# Substitutions in an antibody Fv against an anti-sigma factor antagonist

The target was an anti-sigma factor antagonist from the Terrabacteria group.

Target sequence: MDAFSEGTFRKLVSIYIEQGPKHIILDLSQIDFVDSSGLGALVQLVKKAKQSDGTLQIVSNPRVTQTVKLVRLEKFLSLRPSVEDAIENIKNP

Starting Fv, numbered sequentially along each chain: VH: EVQLVQSGAEVKKPGASVKVSCKASGYTFTTYAMHWVRQAPGQGLEWIGYILLFIDKETYRRKFQGRVTMTADTSTSTVYMELSSLRSEDTAVYYCAREEVYTQAFAYWGQGTLVTVSS VL: DVQVTQSPSSLSASVGDRVTITCRSSQSIRDDGGGEFLSWYLHKPGKAPQLLIYEVSNRASGVPDRFSGSGSGTDFTLTISSLQPEDFATYYCQQYHDLTFTFGQGTKVEIK

In silico complex, binder last:
Amino acid sequence: MDAFSEGTFRKLVSIYIEQGPKHIILDLSQIDFVDSSGLGALVQLVKKAKQSDGTLQIVSNPRVTQTVKLVRLEKFLSLRPSVEDAIENIKNP
Amino acid sequence: EVQLVQSGAEVKKPGASVKVSCKASGYTFTTYAMHWVRQAPGQGLEWIGYILLFIDKETYRRKFQGRVTMTADTSTSTVYMELSSLRSEDTAVYYCAREEVYTQAFAYWGQGTLVTVSS
Amino acid sequence: DVQVTQSPSSLSASVGDRVTITCRSSQSIRDDGGGEFLSWYLHKPGKAPQLLIYEVSNRASGVPDRFSGSGSGTDFTLTISSLQPEDFATYYCQQYHDLTFTFGQGTKVEIK
Repeated sequence: MDAFSEGTFRKLVSIYIEQGPKHIILDLSQIDFVDSSGLGALVQLVKKAKQSDGTLQIVSNPRVTQTVKLVRLEKFLSLRPSVEDAIENIKNP
Repeated sequence: EVQLVQSGAEVKKPGASVKVSCKASGYTFTTYAMHWVRQAPGQGLEWIGYILLFIDKETYRRKFQGRVTMTADTSTSTVYMELSSLRSEDTAVYYCAREEVYTQAFAYWGQGTLVTVSS
Repeated sequence: DVQVTQSPSSLSASVGDRVTITCRSSQSIRDDGGGEFLSWYLHKPGKAPQLLIYEVSNRASGVPDRFSGSGSGTDFTLTISSLQPEDFATYYCQQYHDLTFTFGQGTKVEIK
């Protein structure tokens, strides 16, 4: 399992577009740790998605979810248990 | 390395406002929460609140809600705390402190700013 | 809000003494992930507070091993195994629970 930082997130990004706004699915399910640069990248992605009326959906795991909670970003970030749940949340917000 | 440098001492009258600055250096400013803590003469440390710089969101201790405002200027890496409607019991040394990621603890502190409120 | 109360409020001790300070919270501070965020600080007049212990028992960088923390639930302890001249100061516990940070009222450790 790998650490998440700004340099690694591009490998984990999927873009979901049916029609209209861009929605990004970032799969962190196999990540052990998110450092401060990774947290910054997540926030920047949310802000960019909001600028285009899209969303960022983060597929998480218990370790990453707890990390996000410790820095009090869990209500700012959309944390999902699976890719399937992320897609469903895009369709039915 | 990491430094937090605060503005100088202030003397204020009751009813006035004070704005204390805390300039950060030696780290990526926007990836940490900045807290404010004060100590009145003969008293212990008292937590006031924080600003979460990632998302520019503030949380204040209920006692200070409505009287305190925390802001930041990312271009100067500076956090501000403004306390309004000052009373004599607001006389204290005010500290900024950086919350260490994942610890809920404060390893880096500013030098403190004495605010004196007297008639 | 969770309140924390330190005991004693002050104490007198000699260099070499073992010092124990307790911090009691009004309710458990254990979070959903099982963590307990209880920290200890040293504070001298004219200086900023210094972090000694975080998350109950972890020493901060550069803190001598004579400082140790322990406890769980509502009762927590800072121990100084052999008091040194530089340890005469006021000590504070600090908790985090449910988005709120709270300091204890302080324990002043004075030379006997």

All structures and binding outcomes here were predicted by a computer model, and none was measured.

## Step 1: VH F54L + I55L

In the starting design, the first reference, VH F54 of CDR-H2 lay against target L39, G40, V43 and L73, and VH I55 against target V43, L73 and F76. Changing both to leucine ranked lower. No reliable pose emerged, so neither the responsible substitution nor the cause could be identified.

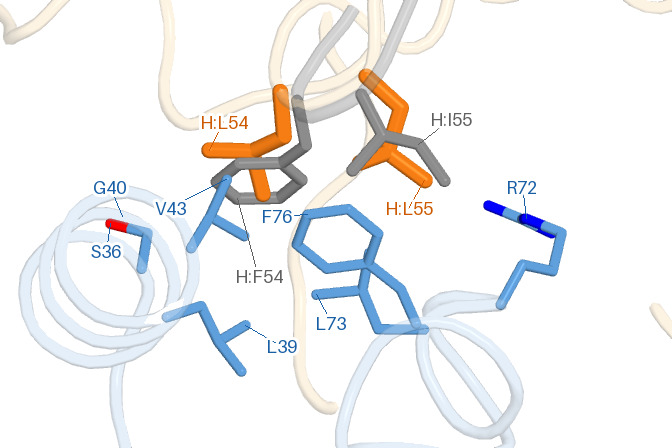
VH F54L + I55L near target L39, V43, L73 and F76, with old side chains gray, new ones orange and target residues blue. The close-ups each come from a single predicted structure, whose polar contacts are dashed; the text counts only contacts that most of the models share.

## Step 2: VH I55V + VL Y96P

Valine shortened VH I55 on its hydrophobic patch, while proline replaced VL Y96, which grazed target R72 from CDR-L3. The calculation disfavored the pair and left the pose uncertain. Lost packing or a distorted loop could have been responsible.

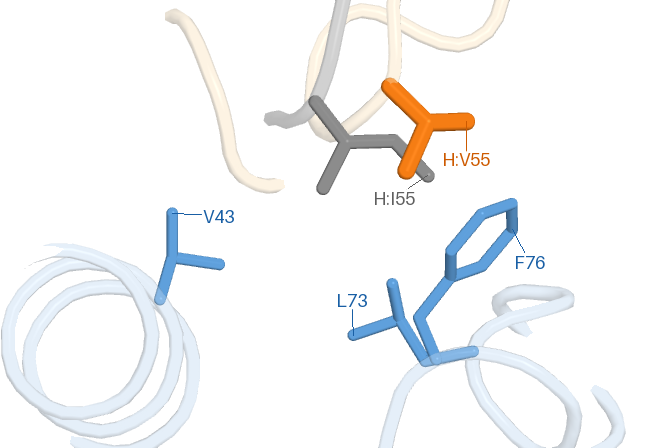
VH I55V beside target V43, L73 and F76.

## Step 3: VH I55F

VH I55 alone was changed, presenting an aromatic ring to target V43, L73 and F76. This was predicted to be strongly deleterious. The model could not place the variant confidently; perhaps the ring was too bulky.

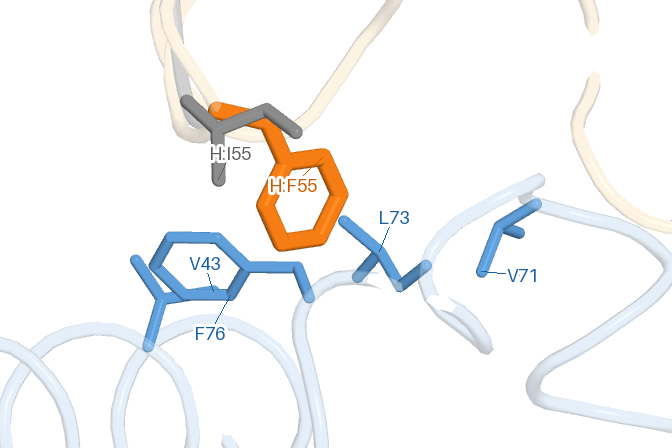
VH I55F, overlaid on the reference pose, with target V43, V71, L73 and F76.

## Step 4: VH Y50A + VL Y96F

VH Y50 of CDR-H2, which lay against target R72 and hydrogen-bonded to it, became alanine, and VL Y96 lost its hydroxyl near the same arginine. The variant ranked far lower, without a dependable pose. Removing VH Y50 seemed the likelier cause, though the pairing left that open.

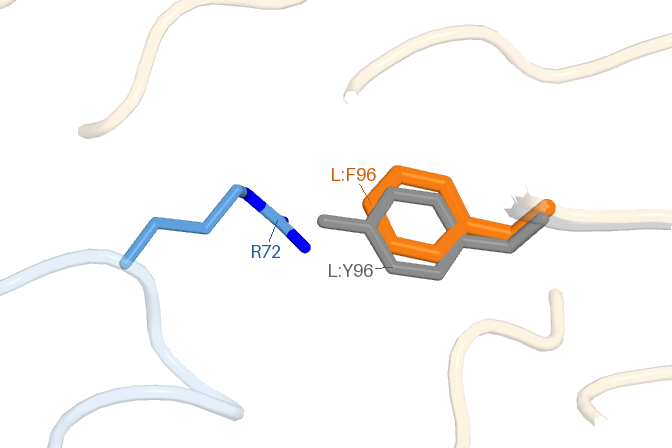
VL Y96F, overlaid on the reference pose, with target R72.

## Step 5: VH Y50N

Asparagine replaced VH Y50 beside target R72, with no other change. It was heavily disfavored, and its contacts were unresolved. A short polar side chain probably could not reproduce tyrosine's reach or its flat surface against the arginine.

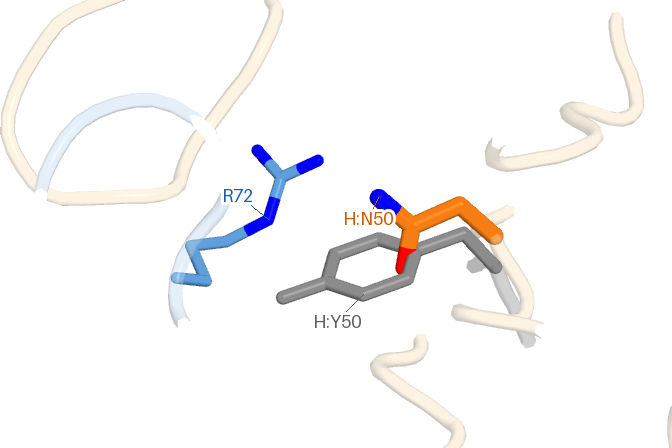
VH Y50N beside target R72.

## Step 6: VH T31K + Y102R

VH T31 in CDR-H1 only brushed target S36, whereas VH Y102 in CDR-H3 contacted target F33, L39, T67, L70 and V71 and hydrogen-bonded to the target V34 backbone. Making both basic was predicted to be very harmful. No clear pose resulted. Burying arginine among mostly nonpolar residues may have been costly, but the lysine could also have contributed.

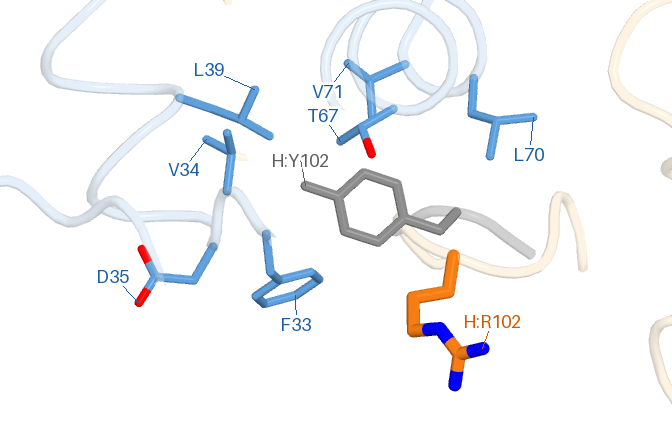
VH Y102R, overlaid on the reference pose, with target F33, V34, L39, L70 and V71.

## Step 7: VH I55M

Methionine offered a longer, unbranched alternative to VH I55 against target V43, L73 and F76. It ranked far below the reference and gave no trustworthy pose. Hydrophobicity alone was apparently insufficient, suggesting that isoleucine's shape mattered.

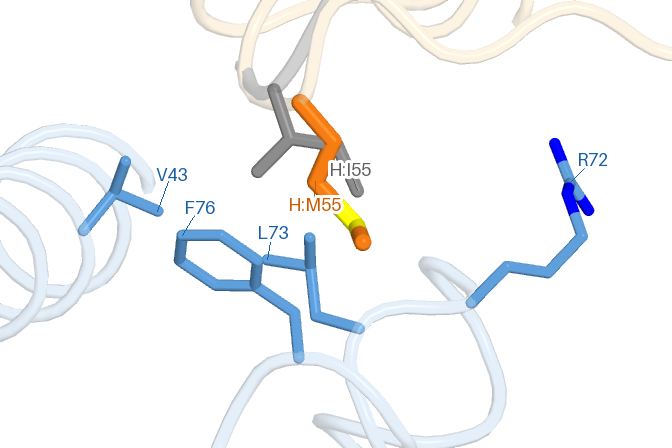
VH I55M, overlaid on the reference pose, with target V43, L73 and F76.

## Step 8: VH E99Q + Q104Y

In CDR-H3, VH E99 formed a salt bridge with target R72, and VH Q104 hydrogen-bonded to that arginine and the target L70 backbone. Substituting glutamine and tyrosine was strongly disfavored. The pose was uncertain, but losing both the charge and the amide at 104 plausibly dismantled this polar network.

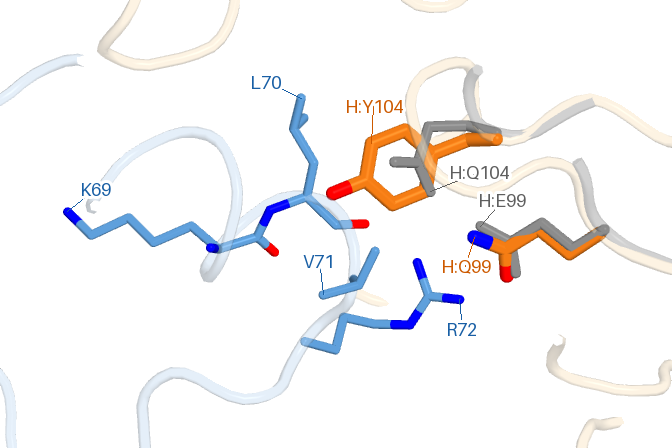
VH E99Q + Q104Y, overlaid on the reference pose, with target L70 and R72.

## Step 9: VH H35Y

VH H35 of CDR-H1, in marginal contact with target R72, became tyrosine. The prediction was sharply deleterious, with no settled pose. So slight a contact did not explain the result, although a larger ring might have crowded its neighbors.

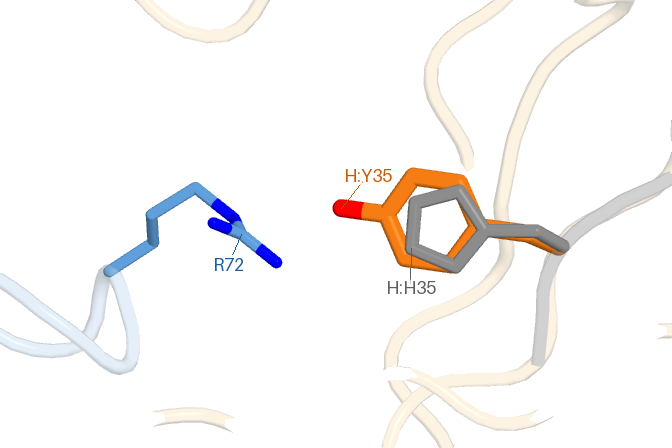
VH H35Y, overlaid on the reference pose, with target R72.

## Step 10: VH Y50E + VL F37H

Glutamate replaced VH Y50 at target R72, and histidine replaced VL F37, which rested on target L70 from CDR-L1. Together they ranked much lower and could not be placed reliably. Any attraction to the arginine apparently failed to offset changing both aromatic contacts.

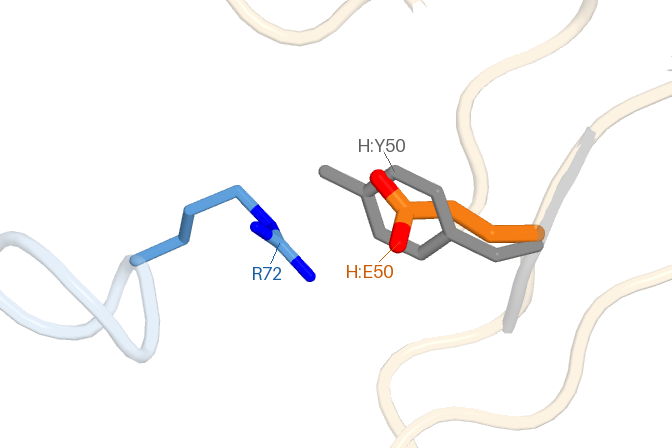
VH Y50E, overlaid on the reference pose, with target R72.

## Step 11: VH F54M

VH F54, which covered target L39, G40, V43 and L73 and made a backbone hydrogen bond to target K47, became methionine. The calculation favored this variant, and it became the reference. Methionine kept target L39, V43 and the K47 bond but gave up G40 and L73. With no contact gained, an easier fit for the flexible chain was only a possible explanation.

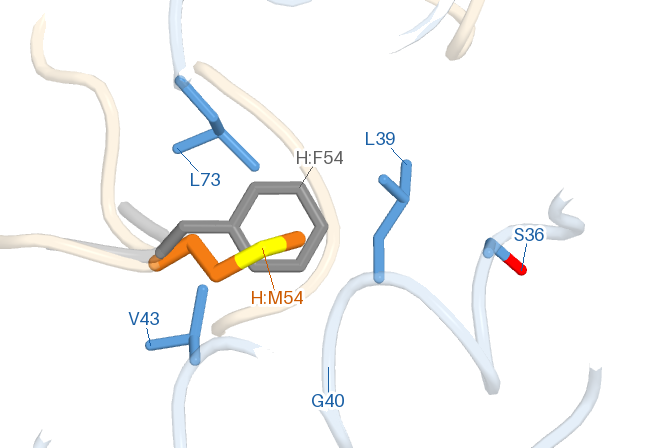
VH F54M near target L39, G40, V43 and L73.

## Step 12: VH A33N + VL L99D

VH A33 in CDR-H1 skimmed target R72, and VL L99 in CDR-L3 leaned on it. Changing them to asparagine and aspartate was predicted to be beneficial, and both were carried forward. VL D99 formed a salt bridge with target R72, while VH N33 stayed peripheral. VL Y96 also settled against the arginine, and VH M54 against target G40. The added charge pairing was a likely reason, though neither substitution was tested alone.

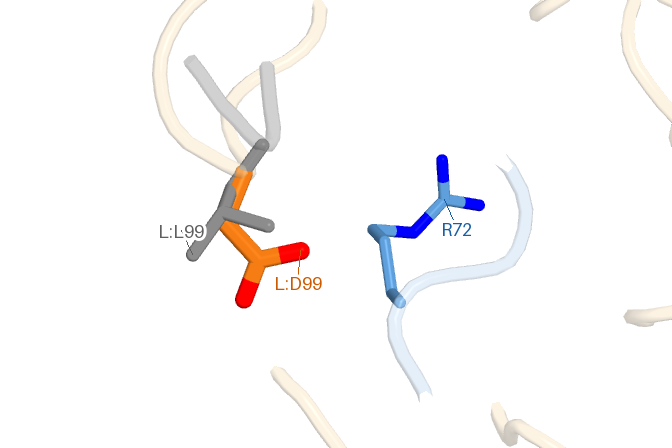
VL L99D beside target R72.

## Step 13: VH N33Y + VL F101N

Tyrosine replaced VH N33 at the edge of target R72, and asparagine replaced VL F101, a CDR-L3 residue pressed against that arginine. This ranked far lower, leaving no credible pose. Crowding on one side or lost aromatic support on the other could have spoiled the arginine's pocket.

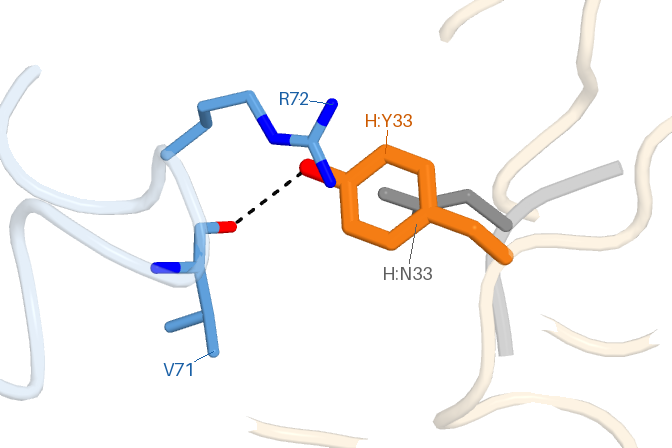
VH N33Y near target V71 and R72.

## Step 14: VH M54Y + I55L

VH M54 touched target L39, G40 and V43, beside VH I55 on target V43, L73 and F76. Tyrosine and leucine here were predicted to be very harmful. VH Y54 added target L73 and a hydrogen bond to the target S36 backbone but lost the bond to target K47, while VH L55 lost target V43. VL D31 gained a hydrogen bond to target Q66. The new contacts presumably did not compensate for a poorer CDR-H2 fit.

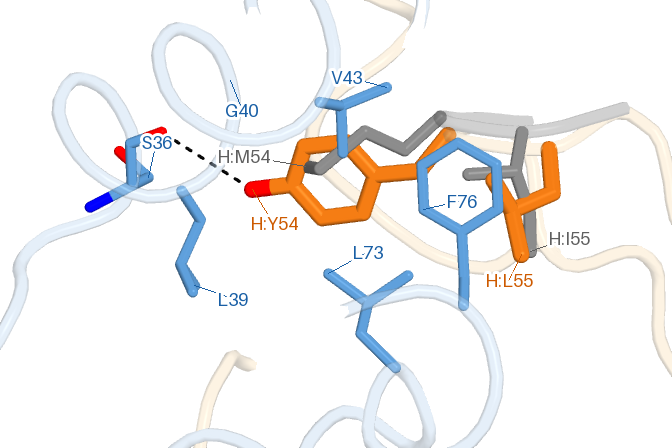
VH M54Y + I55L near target S36, L39, V43, L73 and F76.

## Step 15: VH Y102W + VL G33A

Tryptophan replaced VH Y102, which reached from target L70 to F33 and V34, and alanine replaced VL G33 of CDR-L1, barely in reach of target Q66. The pair was disfavored. VL A33 met target Q66, but VH W102 lost target F33 and the V34 hydrogen bond, and VH M54 lost its bond to target K47. The larger ring may have fitted less well, although the contacts did not settle the cause.

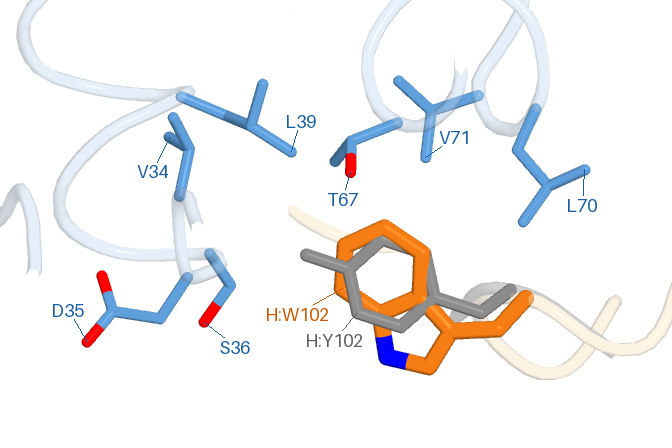
VH Y102W near target V34, L39, T67, L70 and V71.

## Step 16: VL G33D

VL G33, on the fringe of target Q66, next became aspartate. This was predicted to be roughly neutral, so the reference stood. The aspartate contacted target Q66 and formed a salt bridge with target K69, while the VH M54 bond to target K47 disappeared. These may have cancelled, or the salt bridge may barely have repaid the cost of shedding water.

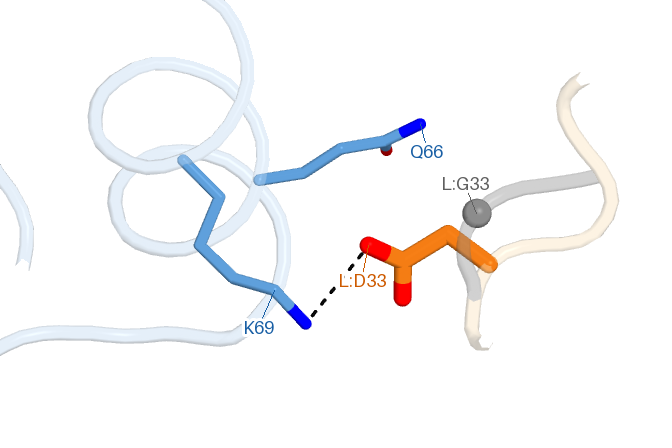
VL G33D beside target Q66 and K69.

## Step 17: VH V101L + VL G34L

Leucines replaced VH V101 in CDR-H3, which grazed target V71, and VL G34 in CDR-L1, which had no consistent target contact. The variant ranked higher and became the reference. VL L34 lay across target Q66, K69 and L70, and the VL G33 backbone hydrogen-bonded to target Q66. VH L101 only brushed target S36 and V71, while VH Y102 lost target F33 and the V34 bond. The new CDR-L1 packing plausibly outweighed those losses, but the two leucines were not separated.

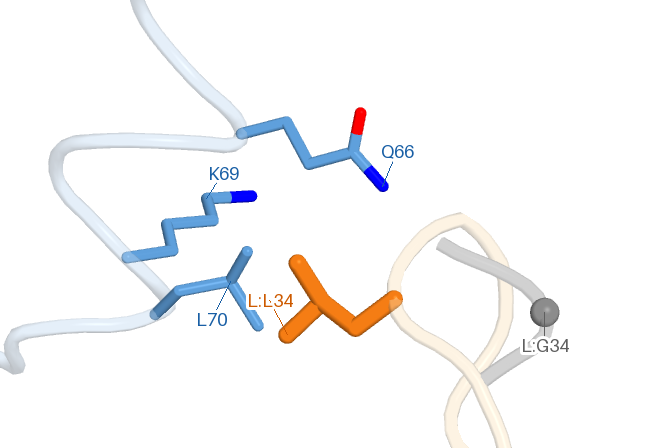
VL G34L with target Q66, K69 and L70, the earlier binder overlaid on the variant's pose.

## VH A33N + F54M + V101L with VL G34L + L99D

This combination was the best overall, ranking far above the start with a confidently modelled interface.

Final sequence: VH: EVQLVQSGAEVKKPGASVKVSCKASGYTFTTYNMHWVRQAPGQGLEWIGYILLMIDKETYRRKFQGRVTMTADTSTSTVYMELSSLRSEDTAVYYCAREELYTQAFAYWGQGTLVTVSS VL: DVQVTQSPSSLSASVGDRVTITCRSSQSIRDDGLGEFLSWYLHKPGKAPQLLIYEVSNRASGVPDRFSGSGSGTDFTLTISSLQPEDFATYYCQQYHDDTFTFGQGTKVEIK

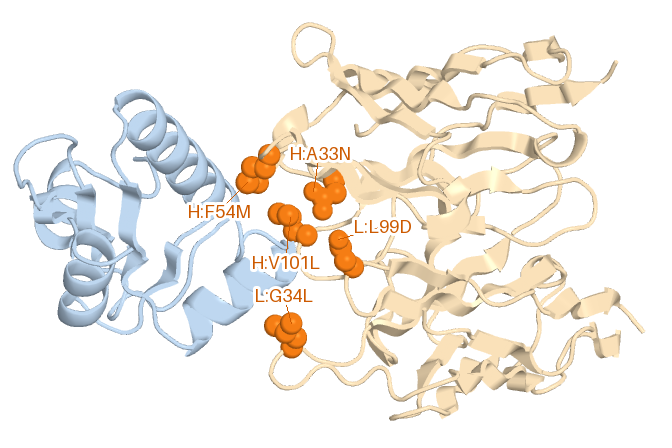
The final complex, with the target pale blue, the binder pale orange and substituted side chains as orange spheres.

The predictions favored enclosing target R72 with acids at VH 99 and VL 99, glutamine at VH 104, and aromatic rings at VH 50, VL 96 and VL 101. On the target's hydrophobic patch of L39, V43, L73 and F76, they preferred flexible methionine at VH 54 beside branched isoleucine at VH 55. The target helix around L70 was best covered by aromatic VH Y102 and VL F37 together with aliphatic VL L34.

They argued against replacing VH Y50 or I55, or putting tyrosine at VH 35. Less certainly, because the evidence came from pairs, they also disfavored neutralizing VH E99, removing the VL F101 ring, and placing arginine or tryptophan at VH 102.